Scientist: What stands out at this site?

Colleague: A lone phenylalanine among leucines, isoleucines and a valine, forming a greasy patch edged with glutamates. The target is a helix-turn-helix protein from Bacillaceae. Every structure and binding outcome here is computed, not measured.

Scientist: The target reads: MNGTVIREIREDKGISLNKLSRLSGVSKSYISFIERGKQTNPSISVLERIAEALEIKVDVLLVHAKEKNKDNDNQLDQEILSLAKEISSSELSNNNIKIVREFLELLKKH

The starting minibinder reads: PSPFERELARQARIIFRIFARMTRIYIRAKGFKDPADERRFIRLAFREYERLKARMIRDGEREERRRQ

Predicted complex (target, then binder):
Amino acid sequence: MNGTVIREIREDKGISLNKLSRLSGVSKSYISFIERGKQTNPSISVLERIAEALEIKVDVLLVHAKEKNKDNDNQLDQEILSLAKEISSSELSNNNIKIVREFLELLKKH
Amino acid sequence: PSPFERELARQARIIFRIFARMTRIYIRAKGFKDPADERRFIRLAFREYERLKARMIRDGEREERRRQ
């Protein structure tokens, strides 16, 4: 599910996995791992290379391809509530909850 | 992979999903008018995420060594 947006855009544009690898400079196996949801840690550099090769904005890769994007206030509130539920149910360690909190504070400052 | 390594990987996947959703929420809330400003914010967010994730991994490895 998470990496399926890359496959969907790639296939919509008629770009093979091999061609995306050549255009992005990211290995074919690594792209395949991302597309199948097996890579848990794509770097920003990798995502930027893939987005550039696909001629899209990198923020498109932050959105699941199956979700309809509705630009309205109700959608934002639902995303915030859903995020809070995910954090609450995640079984993150206390140290990792602190990491999430620190990241939120950084986003608030910028 | 060891049980420690499996749990560390599981935590990392959860944190990445949360990071991506937080970043998306803040992009929408800030309402960037210039796409260049949005790209700068995304790059900053990912850079800080990578720094925090690296700390998570180091701390987890240190705690695992203490148990041994």

How do they meet?

Colleague: The binder's first helix lies along that patch, while its second flanks the phenylalanine, the target's Phe103. Each round is compared with the best design so far, the reference. Swapped residues are always the binder's, and the partners I name are the target's.

Scientist: How does Met22→Lys compare with the starting reference?

Colleague: It probably underperforms. Met22, in the first helix, nestles among Leu83, Val100, Phe103 and Leu104. The variant cannot be placed reliably, plausibly because burying a charge there is costly.

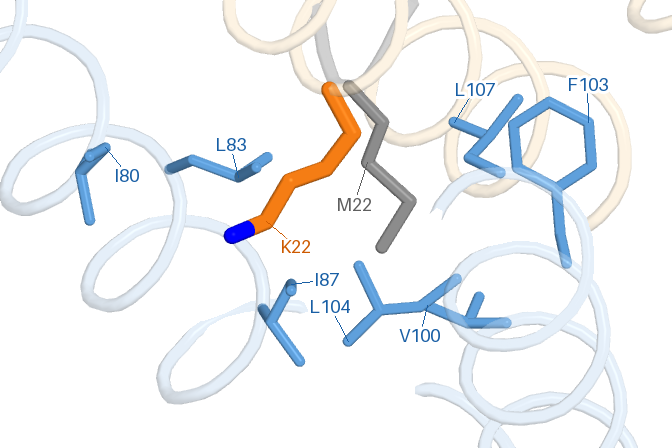
Met22→Lys overlaid on the earlier pose near Leu83, Val100 and Phe103, with the old side chain gray, the new orange and target residues blue. These views use one predicted model apiece and draw its polar contacts as dashes; the text counts only contacts that most of the models share.

Scientist: Is binding gained or reduced with Ile25→Val, Pro35→Glu, Phe41→Ile and Arg43→Val?

Colleague: Reduced, the prediction says, with no dependable pose. Ile25 touches Leu76, Ile80 and Leu83, Phe41 covers Leu107 and His110, and Arg43 pairs with Glu48. Smaller side chains may leave gaps, and valine cannot form a salt bridge.

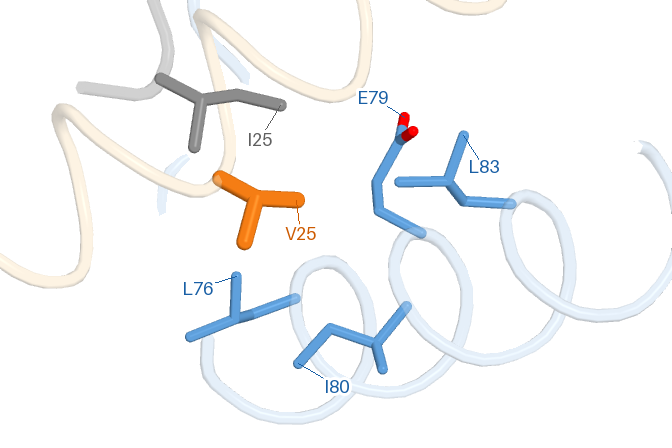
Ile25→Val beside Leu76, Glu79, Ile80 and Leu83.

Scientist: Could Ile15→Trp, Arg24→Tyr and Phe41→Ile cost the binder some grip?

Colleague: Yes, the predicted grip loosens and the placement becomes uncertain. Tryptophan may crowd Leu92 and Asn96, where Ile15 sits, and tyrosine lacks the charge Arg24 offers Glu67 and Glu79.

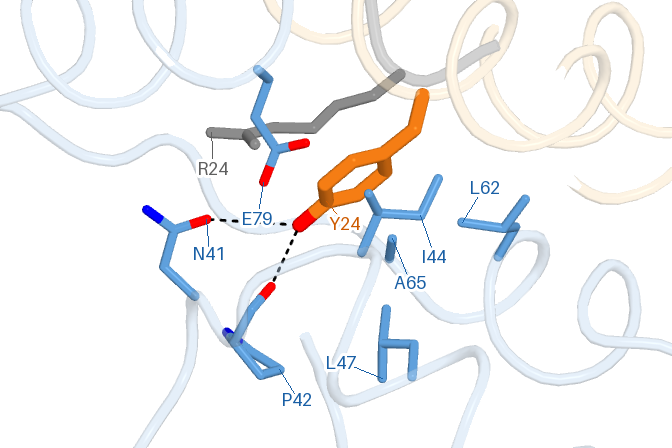
Arg24→Tyr with Leu62, Ala65 and Glu79.

Scientist: Classify Tyr26→Arg, Arg28→Gln, Glu38→Asp and Phe41→Tyr for affinity.

Colleague: Affinity-reducing in the model, without a trustworthy pose. Tyr26 lies against Leu104, Leu107 and Lys108, an awkward setting for a positive charge. Glutamine also gives up Arg28's salt bridge to Glu79.

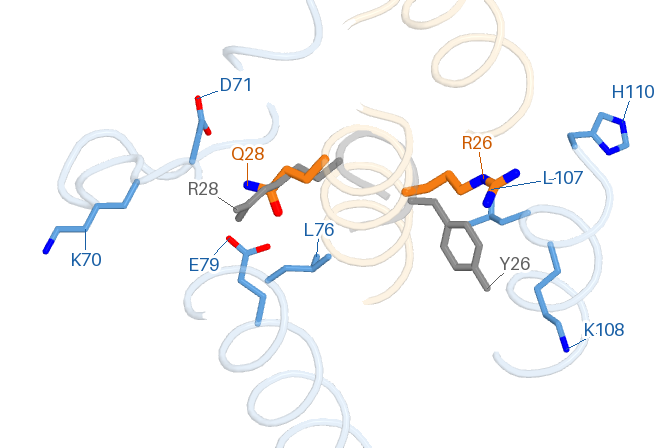
Arg28→Gln and Tyr26→Arg overlaid on the earlier pose near Glu79, Leu107 and Lys108.

Scientist: Evaluate Ile15→Lys, Arg24→Gln and Arg28→Leu.

Colleague: They probably underperform the reference, and no clear arrangement emerges. These arginines both pair with Glu79, while lysine brings charge toward Leu92. Either change in chemistry could hurt.

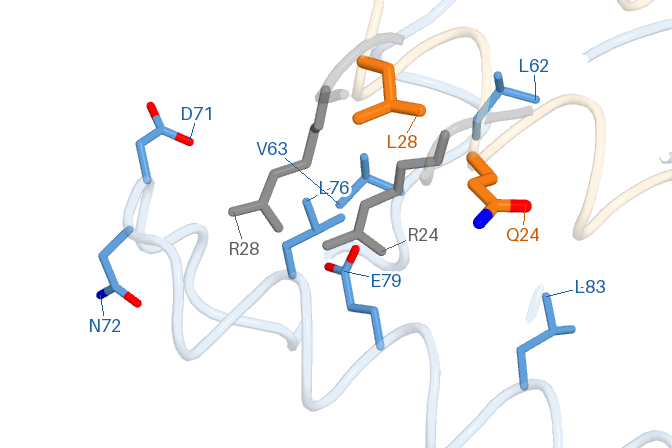
Arg28→Leu and Arg24→Gln overlaid on the earlier pose near Val63, Leu76 and Glu79.

Scientist: Do Lys30→Leu, Leu52→Lys, Lys53→Gly and Glu63→Asp gain or reduce binding?

Colleague: They are predicted to reduce it, leaving the pose unresolved. Leu52, in the second helix, rests against Ile99 and Phe103, which should suit lysine poorly. Leucine also cannot replace Lys30's hydrogen bond to the His110 backbone.

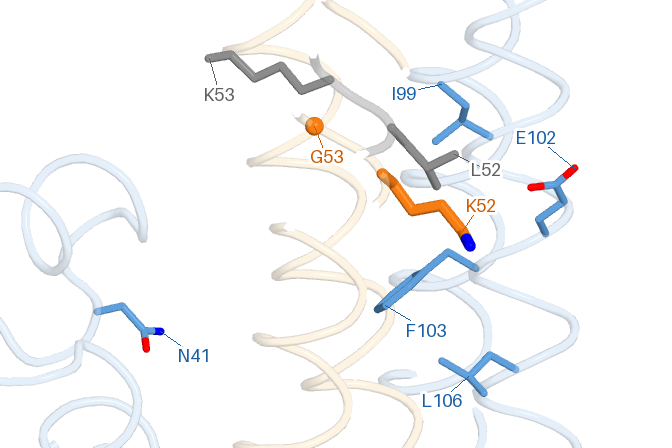
Leu52→Lys and Lys53→Gly with Asn41, Ile99 and Phe103.

Scientist: Could Tyr49→Ala weaken the hold?

Colleague: No, the modelled grip tightens, and this becomes the reference. The second-helix tyrosine only grazes Asn41 and Phe103, whereas alanine sits against Phe103. The binder's Ile15 gains Ile99 and Val100, though its contacts with Leu62 and Val63 fade. Less bulk apparently lets it settle onto the greasy patch.

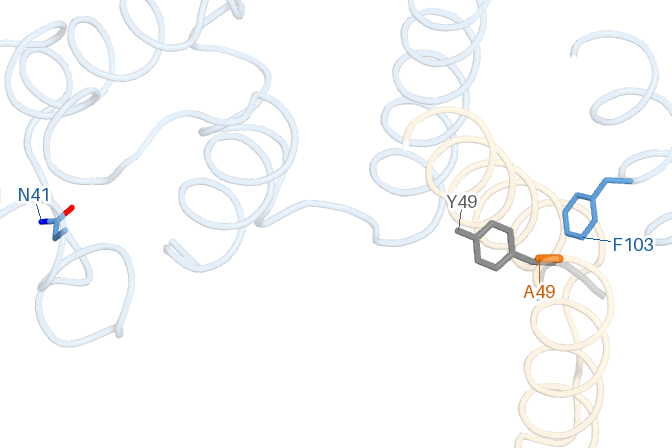
Tyr49→Ala beside Asn41 and Phe103.

Scientist: How would you classify Phe19→Val, Leu44→His and Arg55→Glu?

Colleague: Strongly affinity-reducing, by prediction, with no credible pose. Phe19 spans Ile99, Val100 and Phe103, perhaps beyond valine's reach. Arg55 pairs with Glu102, which glutamate would be expected to repel.

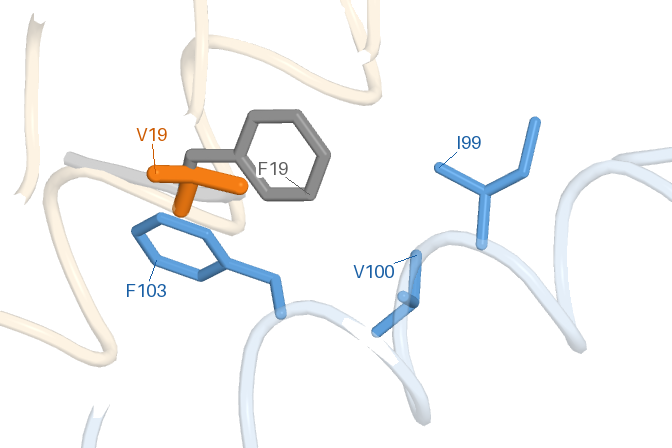
Phe19→Val overlaid on the earlier pose near Ile99, Val100 and Phe103.

Scientist: How do Glu7→Arg and Ile18→Lys measure up?

Colleague: They probably fall far below the reference, and the model cannot settle on a complex. Glu7 has no lasting partner, but Ile18 tucks among Leu83, Ile87 and Val100, so buried charge is the likelier cause.

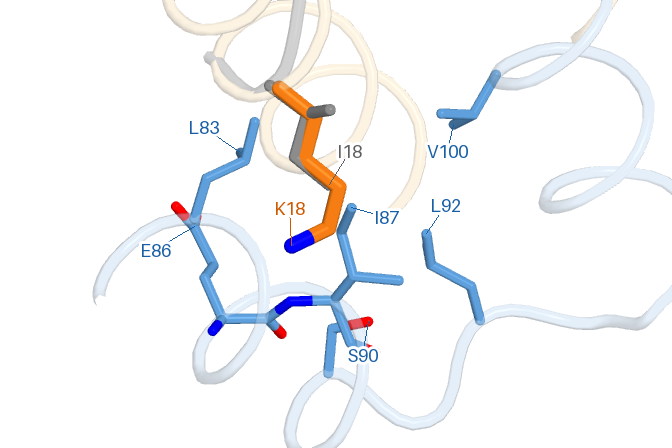
Ile18→Lys overlaid on the earlier pose near Leu83, Ile87 and Val100.

Scientist: Is binding gained or reduced with Arg10→Glu, Arg17→Trp, Glu48→His and Arg55→Tyr?

Colleague: Reduced, as computed. Trp17 leans on Glu86 and Tyr55 on Ile99, but the arginines' salt bridges to Glu86 and Glu102 disappear, as do the binder's Gln11 hydrogen bonds to Glu91 and Asn96. His48 adds contact with Phe103, apparently too little to compensate.

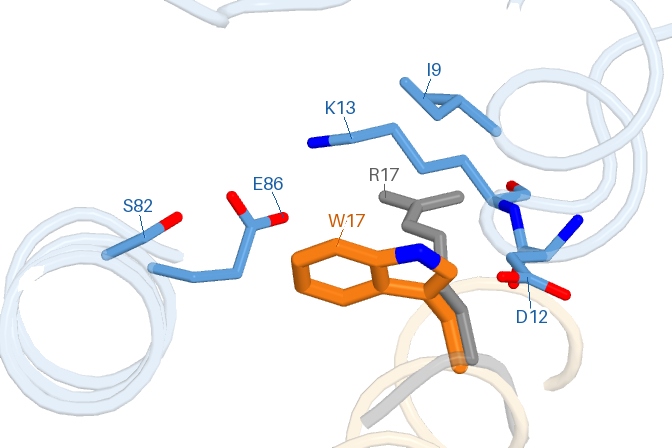
Arg17→Trp near Ser82 and Glu86, with the old binder overlaid on the new pose.

Scientist: Could Arg21→Tyr, Tyr26→Gln and Arg55→His cost some grip?

Colleague: Yes, it is expected to loosen. Tyr21 still touches Ser82 and Leu83 but loses arginine's hydrogen bond to Ser82 and salt bridges to Glu79 and Glu86. His55 lets go of Glu102, and Gln26 keeps Leu107 but not Lys108. The acidic rim seems to favor positive partners.

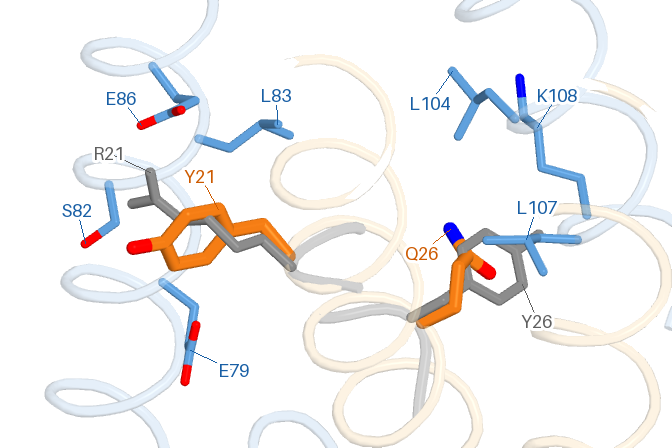
Arg21→Tyr and Tyr26→Gln near Glu79, Glu86 and Leu107, with the old binder overlaid on the new pose.

Scientist: Classify Glu7→Lys, Ile14→Glu and Ile15→Thr.

Colleague: Predicted to be affinity-reducing, with the placement in doubt. Ile14 meets Ser90 and Leu92, and Ile15 meets Asn96, Ile99 and Val100. Polar replacements may cover that largely nonpolar surface poorly.

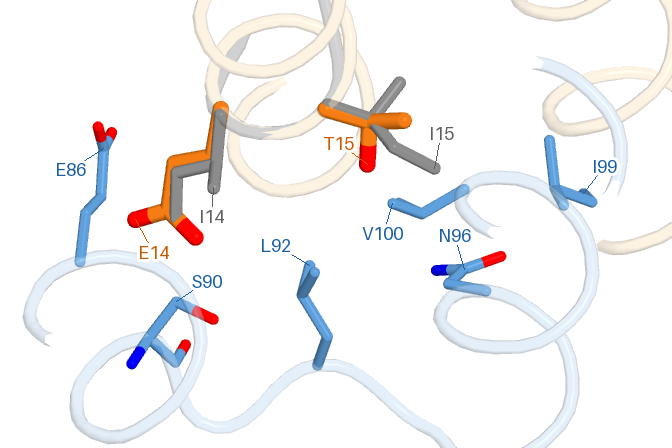
Ile15→Thr and Ile14→Glu overlaid on the earlier pose near Leu92, Ile99 and Val100.

Scientist: Evaluate Ile15→Val, Ile27→Ala and Lys30→Phe.

Colleague: They probably about match the reference, which stays. Val15 keeps Val100 and trades Asn96 and Ile99 for Leu92. Phe30 replaces a hydrogen bond with packing against His110, and position 27 stays out of contact. The trades may simply balance.

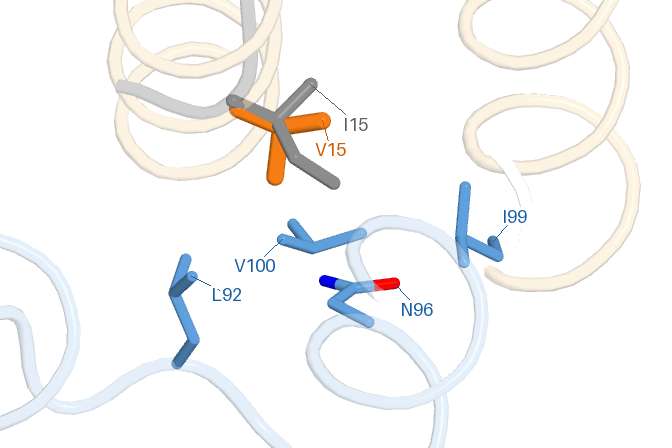
Ile15→Val among Leu92, Asn96, Ile99 and Val100.

Scientist: Is binding gained or reduced with Leu44→Tyr and Glu48→His?

Colleague: Gained, by prediction, so both carry forward. Leu44, in the second helix, only brushes His110. Tyrosine lies against both His110 and Leu106 and hydrogen-bonds to the Leu106 backbone, while His48 keeps glutamate's contact with Leu106. Tyrosine's ring and hydroxyl offer a plausible explanation, but neither swap is tested alone.

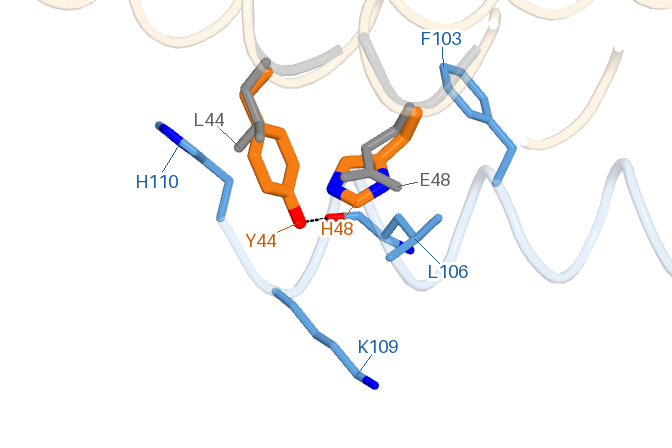
Leu44→Tyr and Glu48→His near Phe103, Leu106 and His110, with the old binder overlaid on the new pose.

Scientist: Could Thr23→Val and Ala49→Tyr weaken the grip?

Colleague: Yes, the computed grip slackens. Both new side chains touch Phe103, yet the binder's Ile15 loses Ile99 and Val100, and its Ile18 loses Val100. That fits the idea that tyrosine at 49 props the binder away, though valine may contribute.

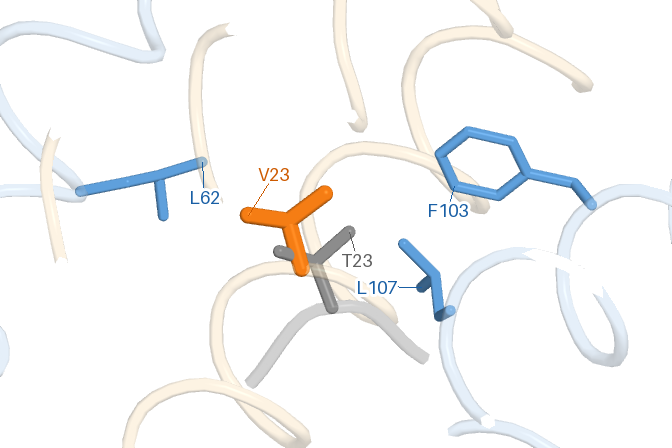
Thr23→Val with Leu62, Phe103 and Leu107.

Scientist: Classify Ile15→Val, Tyr26→Met, Ala29→Leu and Glu61→Ala.

Colleague: Affinity-enhancing in the prediction, making a new reference. Leu29 reaches Leu76, which alanine only skims, and Met26 keeps tyrosine's contact with Leu107. Val15 again sits by Leu92 and Val100, while Ala61 has no partner. Elsewhere, the binder's Gln11 regains hydrogen bonds to the Glu91 and Ser93 backbones. Extended nonpolar coverage may help, but the credit is shared.

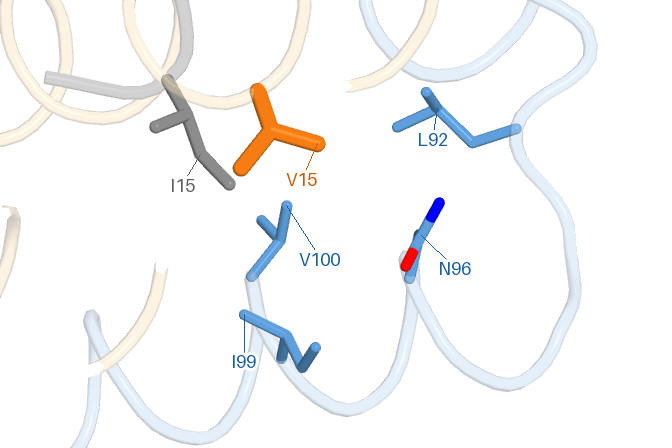
Ile15→Val with Leu92, Asn96, Ile99 and Val100.

Scientist: How do Met22→Leu, Lys33→Arg and Glu38→Leu compare?

Colleague: They are probably about level with the reference and are not kept. Leu22 retains Phe103 and Leu104 and exchanges Val100 for Leu83, while the other positions make no lasting contact. This pocket seems to accept another nonpolar side chain of similar size.

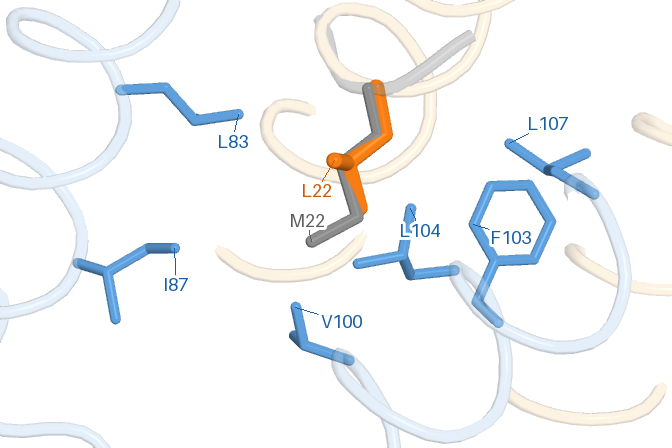
Met22→Leu among Leu83, Val100, Phe103 and Leu104.

Scientist: Do Ile14→Ala, Phe19→Leu and Phe46→Gly gain or reduce binding?

Colleague: A gain is predicted, and they join the reference. Leu19 keeps Val100 and Phe103 but drops Ile99, Ala14 largely withdraws from Ser90 and Leu92, and position 46 has no steady partner either way. The binder's Arg51 gains a salt bridge to Glu102. The contacts don't fully explain the improvement.

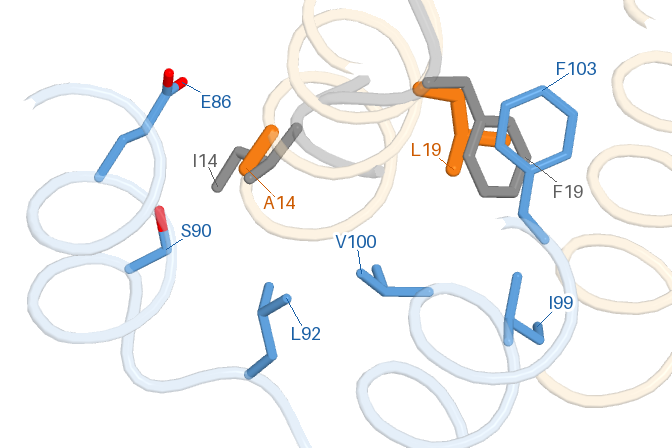
Phe19→Leu and Ile14→Ala near Ser90, Leu92, Val100 and Phe103.

Scientist: Could Ile18→Asn, Arg21→His, Tyr44→Val and Arg51→His cost grip?

Colleague: Yes, the predicted grip loosens sharply, and no convincing pose remains. Asparagine brings polarity to Ile18's greasy pocket, and valine cannot make Tyr44's hydrogen bond. Mostly neutral histidines are poor substitutes for arginines paired with Glu79, Glu86 and Glu102.

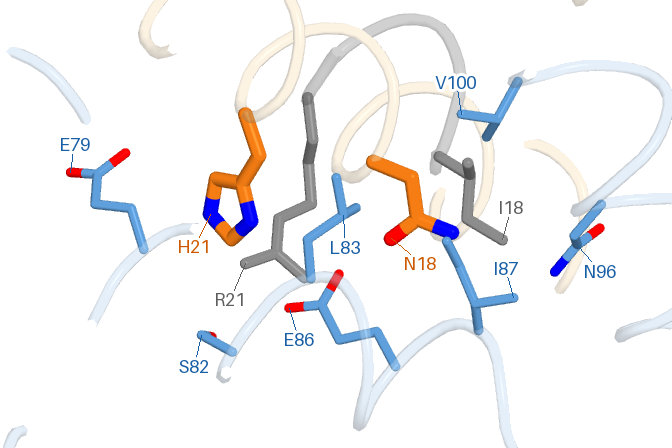
Ile18→Asn and Arg21→His near Glu79, Leu83, Glu86 and Ile87.

Scientist: Which design comes out best?

Colleague: The one combining Ile14→Ala, Ile15→Val, Phe19→Leu, Tyr26→Met, Ala29→Leu, Leu44→Tyr, Phe46→Gly, Glu48→His, Tyr49→Ala and Glu61→Ala. It is predicted to bind far better than the start, with a confidently modelled interface.

Its sequence is: PSPFERELARQARAVFRILARMTRIMIRLKGFKDPADERRFIRYAGRHAERLKARMIRDGAREERRRQ

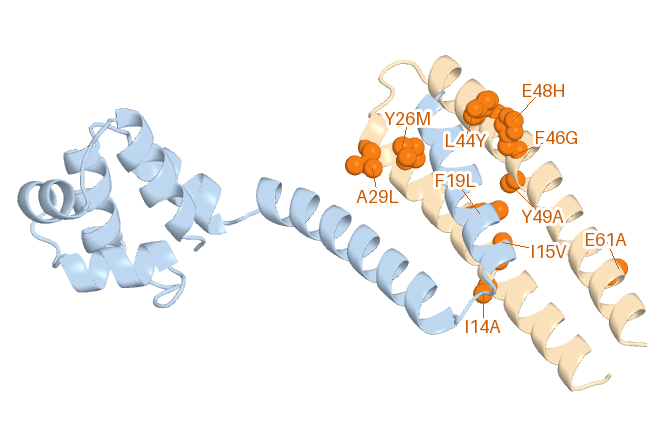
The final complex, with the target pale blue, the binder pale orange and side chains that differ from the start as orange spheres.

Scientist: So what does this target want from a binder?

Colleague: The predictions favor nonpolar side chains at binder positions 15, 18, 19, 22, 25 and 52, covering the patch around Leu83, Val100 and Phe103, with small alanine at 49. Met26 and Leu29 extend that cover to Leu107 and Leu76, and Phe41 and Tyr44 meet the target's C-terminal end. Around the rim, they favor arginines at 17, 21, 51 and 55 facing Glu79, Glu86 and Glu102, and Gln11 hydrogen-bonding to the loop at Glu91 and Ser93.

They disfavor charged or polar residues in the greasy center, tyrosine's bulk at 49, and removing those arginines. The evidence is clearest at 22 and 49, where swaps appear alone; the rest is inferred from groups.